# Designing a minibinder against a ribonuclease P protein

A tryptophan stands out on a helix near the start of the target, among tyrosines, lysines and arginines. The target is the protein component of ribonuclease P from unclassified Nitrospirota, and the binder is an 84-residue minibinder. All structures and binding changes described here are computational predictions, not experimental observations.

Target sequence: MKDIWIRSTWEYKKIYREGIKETGKRVIIYADQHEGEQSRFGIAVTRRIGKAVVRNRIKRVLREIIRKNLNHFQGGFNTAVVARVKIISSSFQEIENELLDLLKKSLGPKDP

Starting binder sequence: MRPFTDEEVERGLEEVRRRLAAILREFDIDWEAIKRRFLEDQGEEPTDAQVLDGLRIQLQIALADDPETLRKLEEIVEEVLGRR

Predicted starting complex, target first:
């Protein structure tokens, strides 16, 4: 698997300003279509969520969900996933279900 | 959020940094780190306006769940930099 992770503040600039926003209870996503074939993802967990241990756990959960389901969505999107405070008190399944629903709305399903 | 010109930024950047210092510290947003990242990504040194824009984007991301605070901070930036 190629590196699919967005890390640059400047890459987020276009996504945040031009991307289609979808808001859930636990995450907000911004999805921006680009010319390439591969989708890339950024994960943002602010300091207001909690201490570093909590934030890193949330990042790992979100990365796991994305990696596990990458083949279910169309390529060609740069997507920012922003954690909301409610995610702290949410189960893995609640987070996974919501994120996949939002990604399906934003990126569209990969046509098998 | 409108971009600011180089002239506007030159007039009030230090005051913006002072007024936003607490929130920048809270989120560990660092002016020099933004410059370094820009150089790595773009291969050239950013202008101060470009660094400010990067800082504002990091605040937008950090405050995605608190749009009211983001709005107040953007009002401060406009108040300081939008002056003659």
């Amino acid at each position: 698997m190629k590196d699919i992770w967005i890390r640059s503040t400047w890459e987020y600039k276009k996504i945040y300003r031009e991307g289609i926003k979808e808001t859930g209870k636990r995450v907000i996503i911004y999805a921006d279509q680009h010319e390439g074939e591969q989708s890339r993802f950024g994960i943002a967990v602010t300091r207001r969520i909690g201490k570093a241990v909590v934030r890193n756990r949330i990042k790992r959960v979100l990365r796991e969900i994305i990696r596990k389901n990458l083949n279910h969505f169309q390529g060609g999107f740069n997507t920012a996933v922003v954690a909301r405070v409610k995610i702290i008190s949410s189960s893995f399944q609640e987070i996974e279900n919501e994120l996949l629903d939002l990604l399906k709305k934003s990126l569209g399903p990969k046509d098998p | 959020m409108r971009p600011f010109t180089d002239e506007e930024v030159e007039r009030g950047l230090e005051e913006v940094r002072r007024r936003l210092a607490a929130i920048l510290r809270e989120f560990d947003i660092d002016w020099e780190a933004i410059k370094r990242r820009f150089l790595e990504d773009q291969g050239e040194e950013p202008t101060d306006a470009q660094v400010l824009d990067g800082l504002r984007i990091q605040l937008q991301i950090a405050l995605a769940d608190d749009p009211e605070t983001l709005r107040k901070l953007e009002e401060i930036v406009e108040e300081v930099l939008g002056r003659r």

Each mutant is made from the running best, which at first is the starting binder.

1. What does changing glutamine 42 to leucine, in the binder's third helix, do? The mutant ranks lower. Neither it nor the starting design can be placed reliably on the target, so no contact explains the drop.

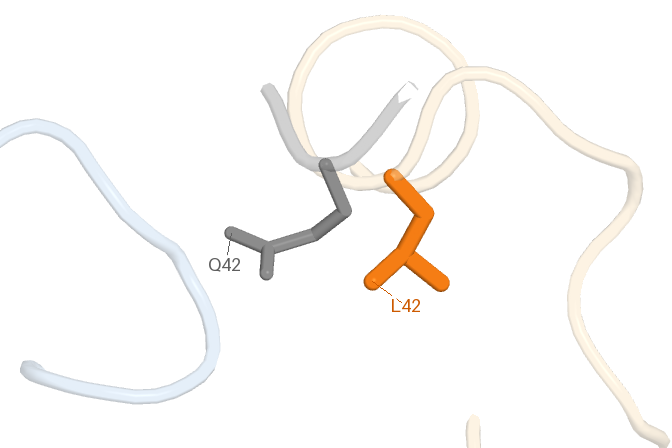
Glutamine 42 to leucine, with the old binder laid onto the new pose, the old side chain gray and the new one orange; target residues, blue in close-ups, are too distant to appear. Each close-up shows one of several predicted models, with close polar atoms joined by dashes; only those that persist from model to model count as bonds in the text.

2. How does the binder fare with aspartate 41 to tyrosine in helix 3 and leucine 70 to methionine in helix 5? Its rank is essentially unchanged. Its placement is still uncertain, and the starting design remains the running best.

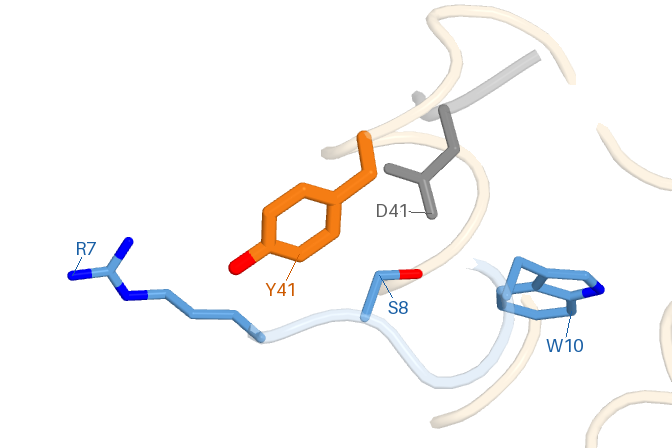
Aspartate 41 to tyrosine, with target Arg7, Ser8 and Trp10.

3. What follows from phenylalanine 38 to isoleucine in helix 3? The mutation is predicted to impair binding. An aromatic ring gives way to a smaller, branched side chain, but there is no dependable complex in which to trace the effect.

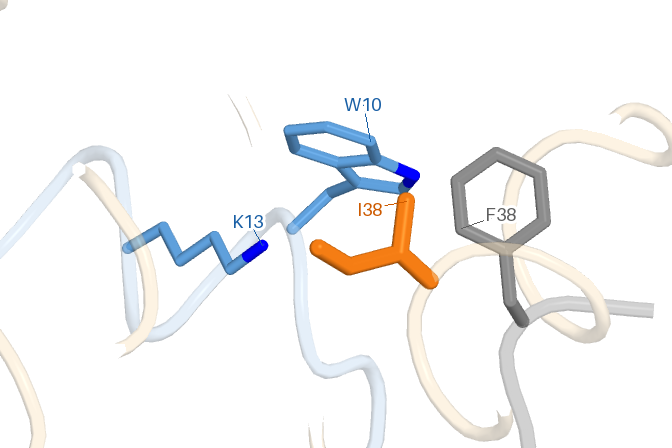
Phenylalanine 38 to isoleucine, with target Trp10 and Lys13.

4. What happens with glutamate 26 to aspartate in helix 2, arginine 37 to serine in helix 3 and aspartate 65 to glutamate in a loop? This mutant ranks lower. The binding mode stays unresolved, and no single mutation can be blamed.

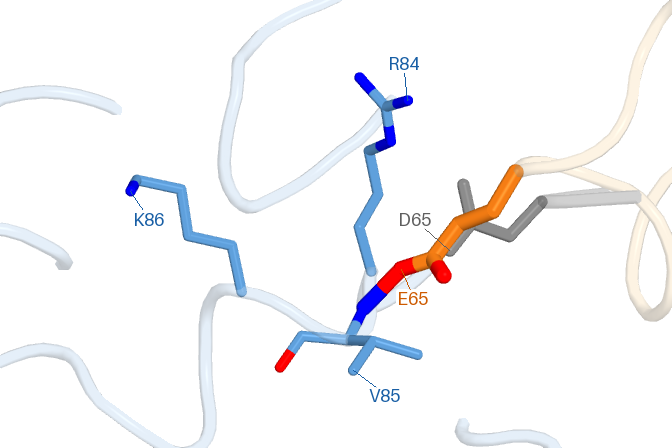
Aspartate 65 to glutamate, with target Arg84, Val85 and Lys86.

5. How does glutamine 50 to leucine, in helix 4, compare? It ranks below the running best. Trading a polar amide for a hydrophobic group leaves the docking uncertain, so the cause is unknown.

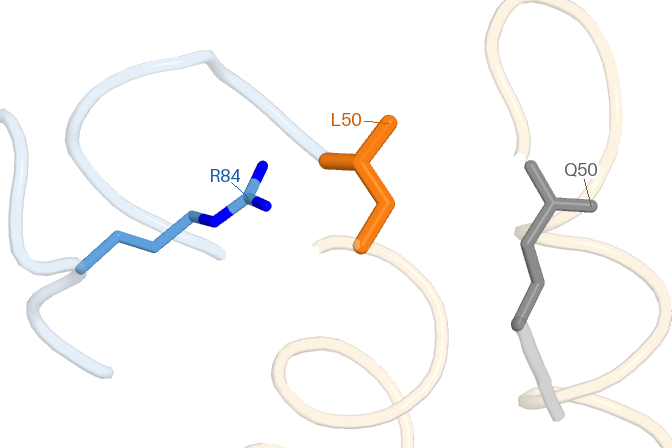
Glutamine 50 to leucine, with target Arg84 and the old binder laid onto the new pose.

6. What comes of isoleucine 34 to methionine, arginine 37 to glutamate and aspartate 41 to tyrosine, all in helix 3? Binding is predicted to improve, and this mutant becomes the running best. A well-defined complex appears, with Met34 against target Trp10 and Tyr41 against target Glu11. Glu37 lies along target Ser8, Thr9 and Trp10, hydrogen bonding to the backbone and side chain of Thr9. A carboxylate plausibly suits the start of this target helix, where backbone NH groups lack partners, better than arginine does. Still, the gain belongs to the mutations as a set.

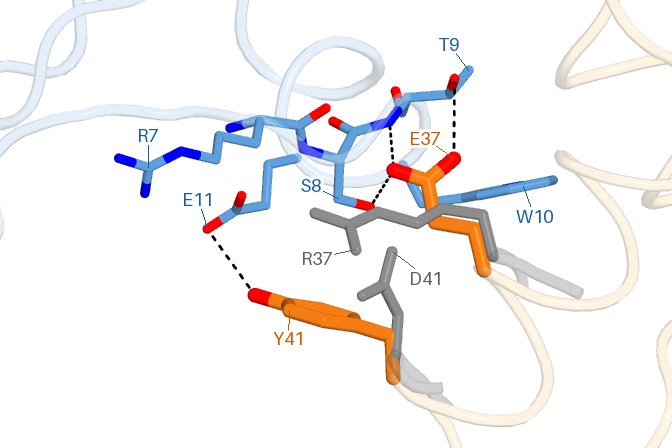
Arginine 37 to glutamate and aspartate 41 to tyrosine, with target Ser8, Thr9, Trp10 and Glu11.

7. What is the effect of glutamate 26 to methionine in helix 2 with aspartate 66 to alanine in a loop? The modelled interaction gets much weaker. Both acids form salt bridges with target Arg48 in the running best. Their neutral replacements cannot, which may be why the binder no longer settles into a clear position.

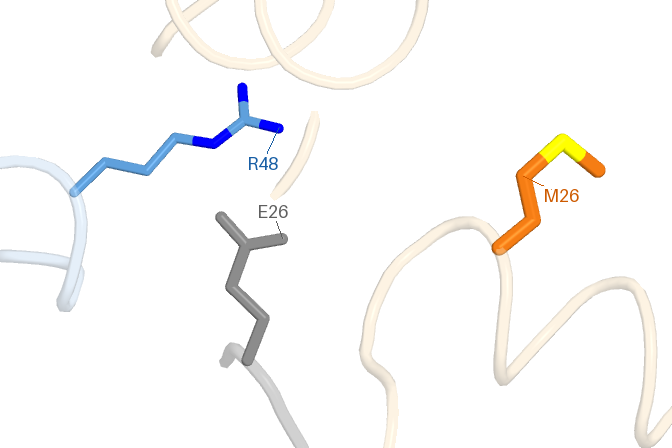
Glutamate 26 to methionine, with target Arg48 and the mutant laid onto the earlier design's pose.

8. Where does a mutant rank with phenylalanine 38 to isoleucine, leucine 63 to threonine and alanine 64 to tyrosine? It ranks far lower. In the running best, Phe38 rests against target Trp10, Leu63 in helix 4 grazes target Arg48, and loop residue Ala64 brushes target Lys21, Ile28, Tyr30 and Val82. The mutant has no reliable placement. Lost aromatic packing or crowding at position 64 could each contribute.

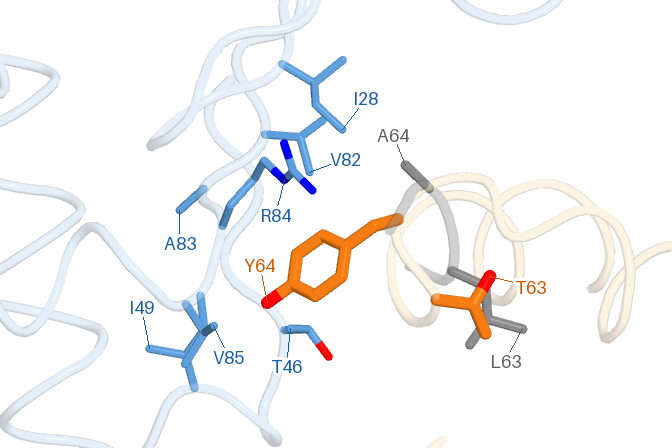
Alanine 64 to tyrosine and leucine 63 to threonine, with target residues including Ile28, Thr46, Val82 and Arg84.

9. What does isoleucine 57 to phenylalanine do in helix 4? It is predicted to impair binding. Ile57 sits against target Lys13, whereas with phenylalanine the complex becomes uncertain. The rigid ring may be too large for the space beside the target helix.

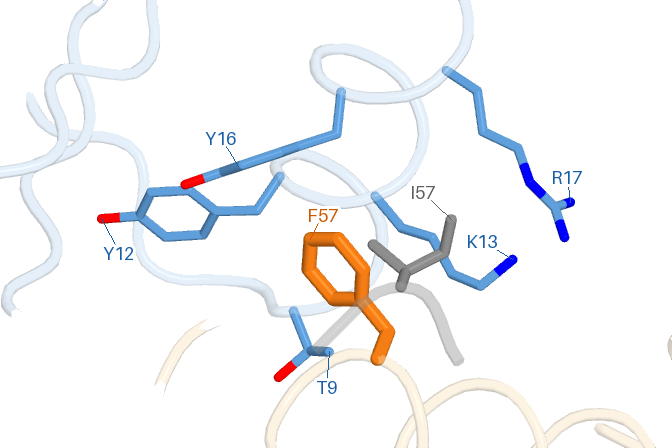
Isoleucine 57 to phenylalanine, with target Thr9, Tyr12, Lys13, Tyr16 and Arg17.

10. How does glutamate 26 to aspartate fare alone? The mutant ranks lower. Glu26 pairs with target Arg48, and although aspartate keeps the charge, the binder's position becomes unclear. The side chain is one carbon shorter, suggesting that reach matters as well as charge.

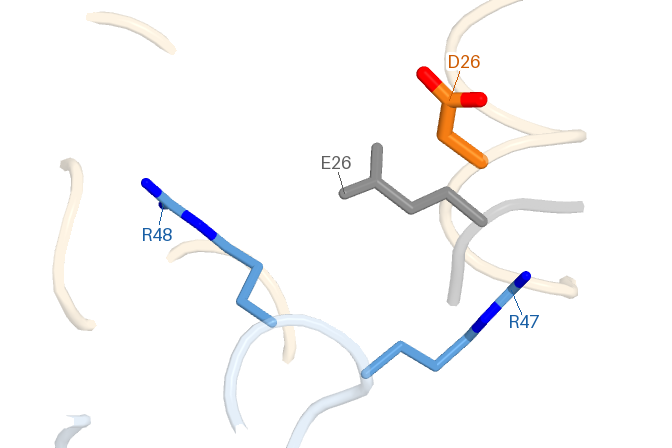
Glutamate 26 to aspartate, with target Arg47 and Arg48.

11. What results from leucine 39 to arginine in helix 3 together with leucine 70 to methionine? The mutant ranks higher, and both mutations enter the running best. Neither position keeps a consistent contact with the target before or after, so the contacts do not explain the gain.

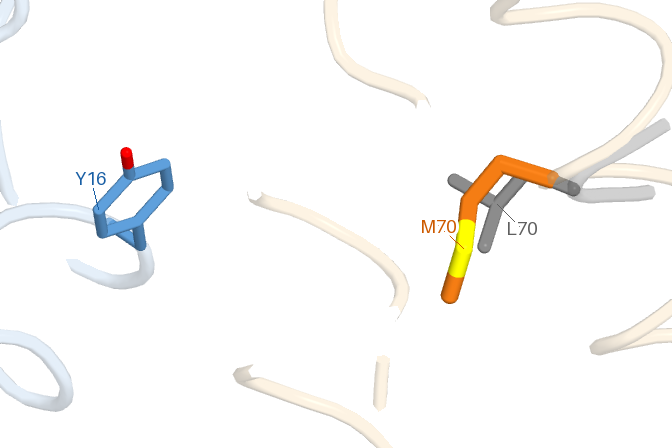
Leucine 70 to methionine, with target Tyr16.

12. What happens on changing aspartate 66 to asparagine? Predicted binding is greatly impaired. Loop residue Asp66 forms a salt bridge with target Arg48, and with the amide there is no longer a well-defined complex. Since the side chains are nearly the same size, the negative charge is probably what counts.

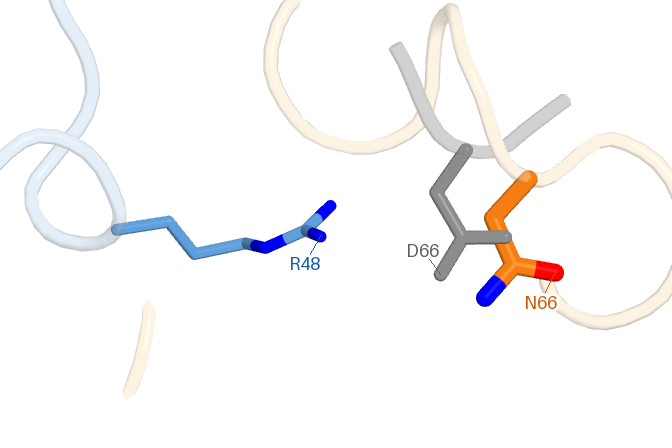
Aspartate 66 to asparagine, with target Arg48.

13. How does the binder respond to glutamate 37 to glycine? The modelled interaction gets weaker. Glu37 hydrogen bonds to target Ser8 and Thr9 and lies against Trp10, while glycine keeps only a faint touch on Trp10. The salt bridge between binder Asp53 and target Arg17 also disappears, so Glu37 may help align the binder along the target helix.

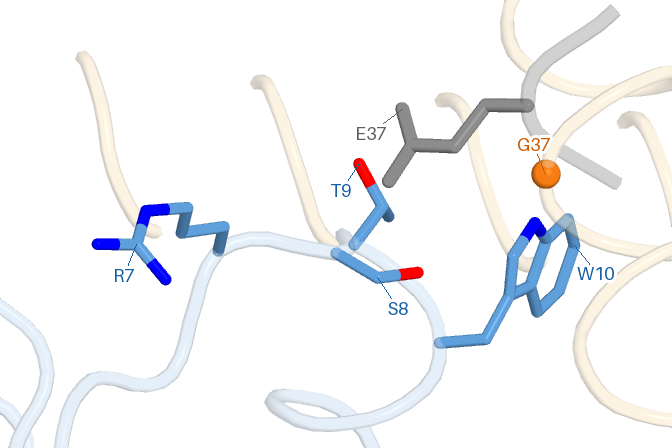
Glutamate 37 to glycine, with target Arg7, Ser8, Thr9 and Trp10.

14. What about glutamate 37 to methionine, combined with glutamine 60 to serine in helix 4? This mutant ranks far lower and cannot be placed with confidence. Methionine cannot reproduce the hydrogen bonds to target Ser8 and Thr9, and serine shortens a side chain that leans on target Tyr16. Their effects cannot be separated here.

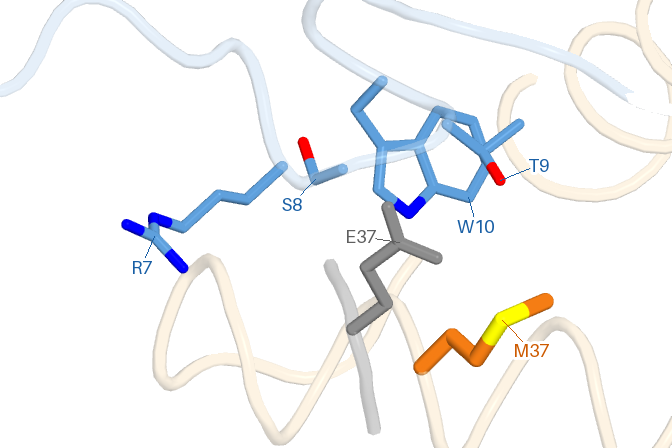
Glutamate 37 to methionine, with target Arg7, Ser8, Thr9 and Trp10.

15. What do phenylalanine 38 to asparagine, isoleucine 57 to leucine and glutamine 60 to tyrosine do together? They make the modelled interaction much weaker. In the running best, Phe38 meets target Trp10, Ile57 meets target Thr9 and Lys13, and Gln60 meets target Tyr16. The mutant's docking is unresolved, perhaps because so much of the surface facing this helix changes shape at once.

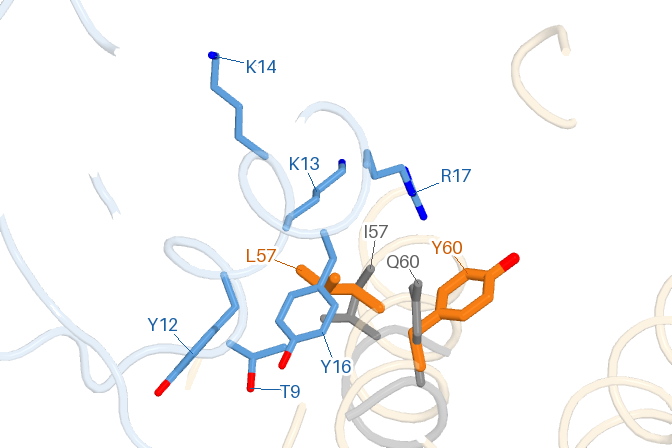
Isoleucine 57 to leucine and glutamine 60 to tyrosine, laid onto the earlier design's pose, with target residues including Thr9, Lys13 and Tyr16.

16. How do phenylalanine 27 to glutamine in helix 2 and aspartate 28 to tryptophan in the following loop affect the design? They are predicted to impair binding severely. Phe27 nestles against target Thr46 and Arg48, and Asp28 forms a salt bridge with target Arg47. The mutant has no clear binding mode, which could reflect lost packing, lost charge or the added bulk of tryptophan.

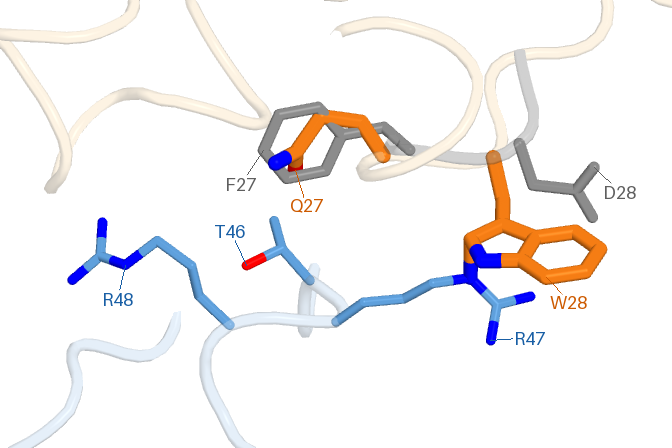
Phenylalanine 27 to glutamine and aspartate 28 to tryptophan, with target Thr46, Arg47 and Arg48.

17. Where does glutamate 37 to tyrosine leave the binder? It ranks far lower, with an uncertain position on the target. The carboxylate that bonds to target Ser8 and Thr9 is gone. Glycine also removes it but costs less, so the ring probably adds crowding.

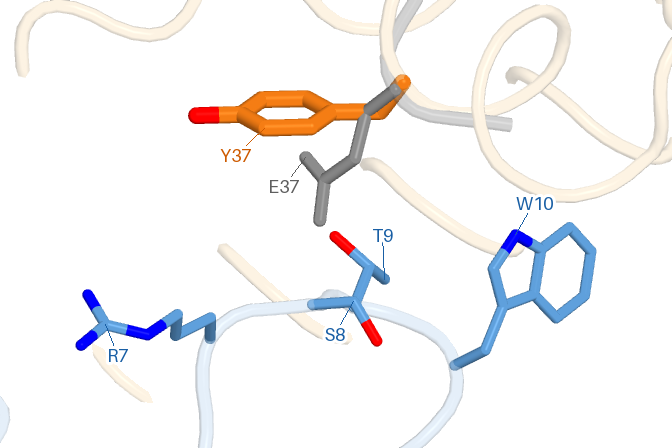
Glutamate 37 to tyrosine, with target Arg7, Ser8, Thr9 and Trp10.

18. What is the effect of glutamine 60 to glycine? The modelled interaction gets much stronger, making this mutant the running best. Gln60 leans on target Tyr16, whereas glycine only skims target Tyr16 and Tyr30. However, binder Met1 now reaches Tyr16, and binder Ile57 gains packing against target Tyr16 and Arg17. Removing the side chain seems to let other residues fit more closely. Serine is small too, but mutant 14 also lacks Glu37, which could mask any benefit.

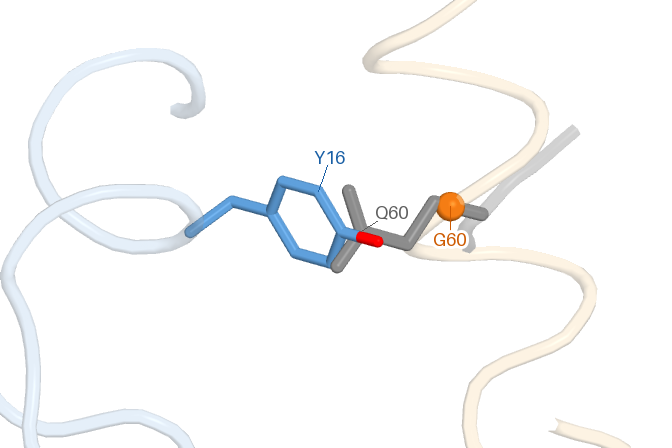
Glutamine 60 to glycine, with target Tyr16.

19. What comes of phenylalanine 27 to tyrosine, paired with aspartate 53 to glutamate in helix 4? The mutant ranks lower and is not kept. Tyr27 still lies against target Thr46 and Arg48, and Glu53 retains the salt bridges to target Lys13 and Arg17 while adding packing there. Elsewhere, Glu37 gains a hydrogen bond to target Ser8, but Glu26 loses its bridge to target Arg48, and Ile57 loses target Tyr16 and Arg17. One or both larger side chains may nudge their neighbours out of place.

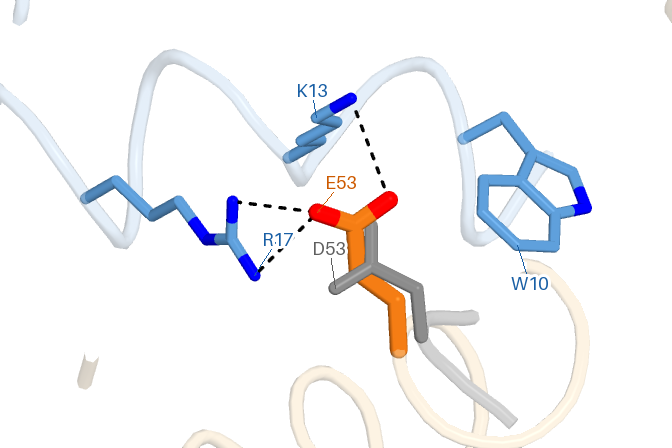
Aspartate 53 to glutamate, with target Trp10, Lys13 and Arg17.

The best design overall is mutant 18, which ranks far higher than the start. It carries isoleucine 34 to methionine, arginine 37 to glutamate, leucine 39 to arginine, aspartate 41 to tyrosine, glutamine 60 to glycine and leucine 70 to methionine.

Its sequence: MRPFTDEEVERGLEEVRRRLAAILREFDIDWEAMKREFREYQGEEPTDAQVLDGLRIQLGIALADDPETMRKLEEIVEEVLGRR

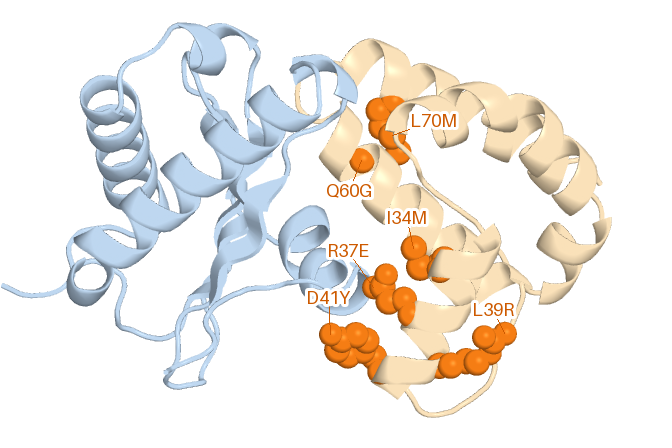
The whole final complex, with the target pale blue, the binder pale orange and side chains that differ from the start as orange spheres.

The predictions favor a binder that meets this target's basic residues with acids. Glu26 and Asp66 pair with target Arg48, Asp28 with target Arg47, Asp53 with target Lys13 and Arg17, and Asp65 with target Arg84. Single mutations support glutamate's length at position 26, a negative charge at 66, and glutamate at 37, where it hydrogen bonds to target Thr9.

They also favor closely fitted hydrophobic groups. Phe38 meets target Trp10, Met34 rests on target Thr9, Phe27 lies against target Thr46 and Arg48, and Ile57 and Ile61 cover target Tyr12 and Tyr16. Small residues complete the fit: glycine at 60 appears to make room near target Tyr16, while Ala64 tucks against target Ile28, Tyr30 and Val82. The changes to avoid, by these predictions, are neutralizing the acids facing target Arg48, shortening Glu26, replacing Glu37, removing the ring at 38 and adding bulk at 57.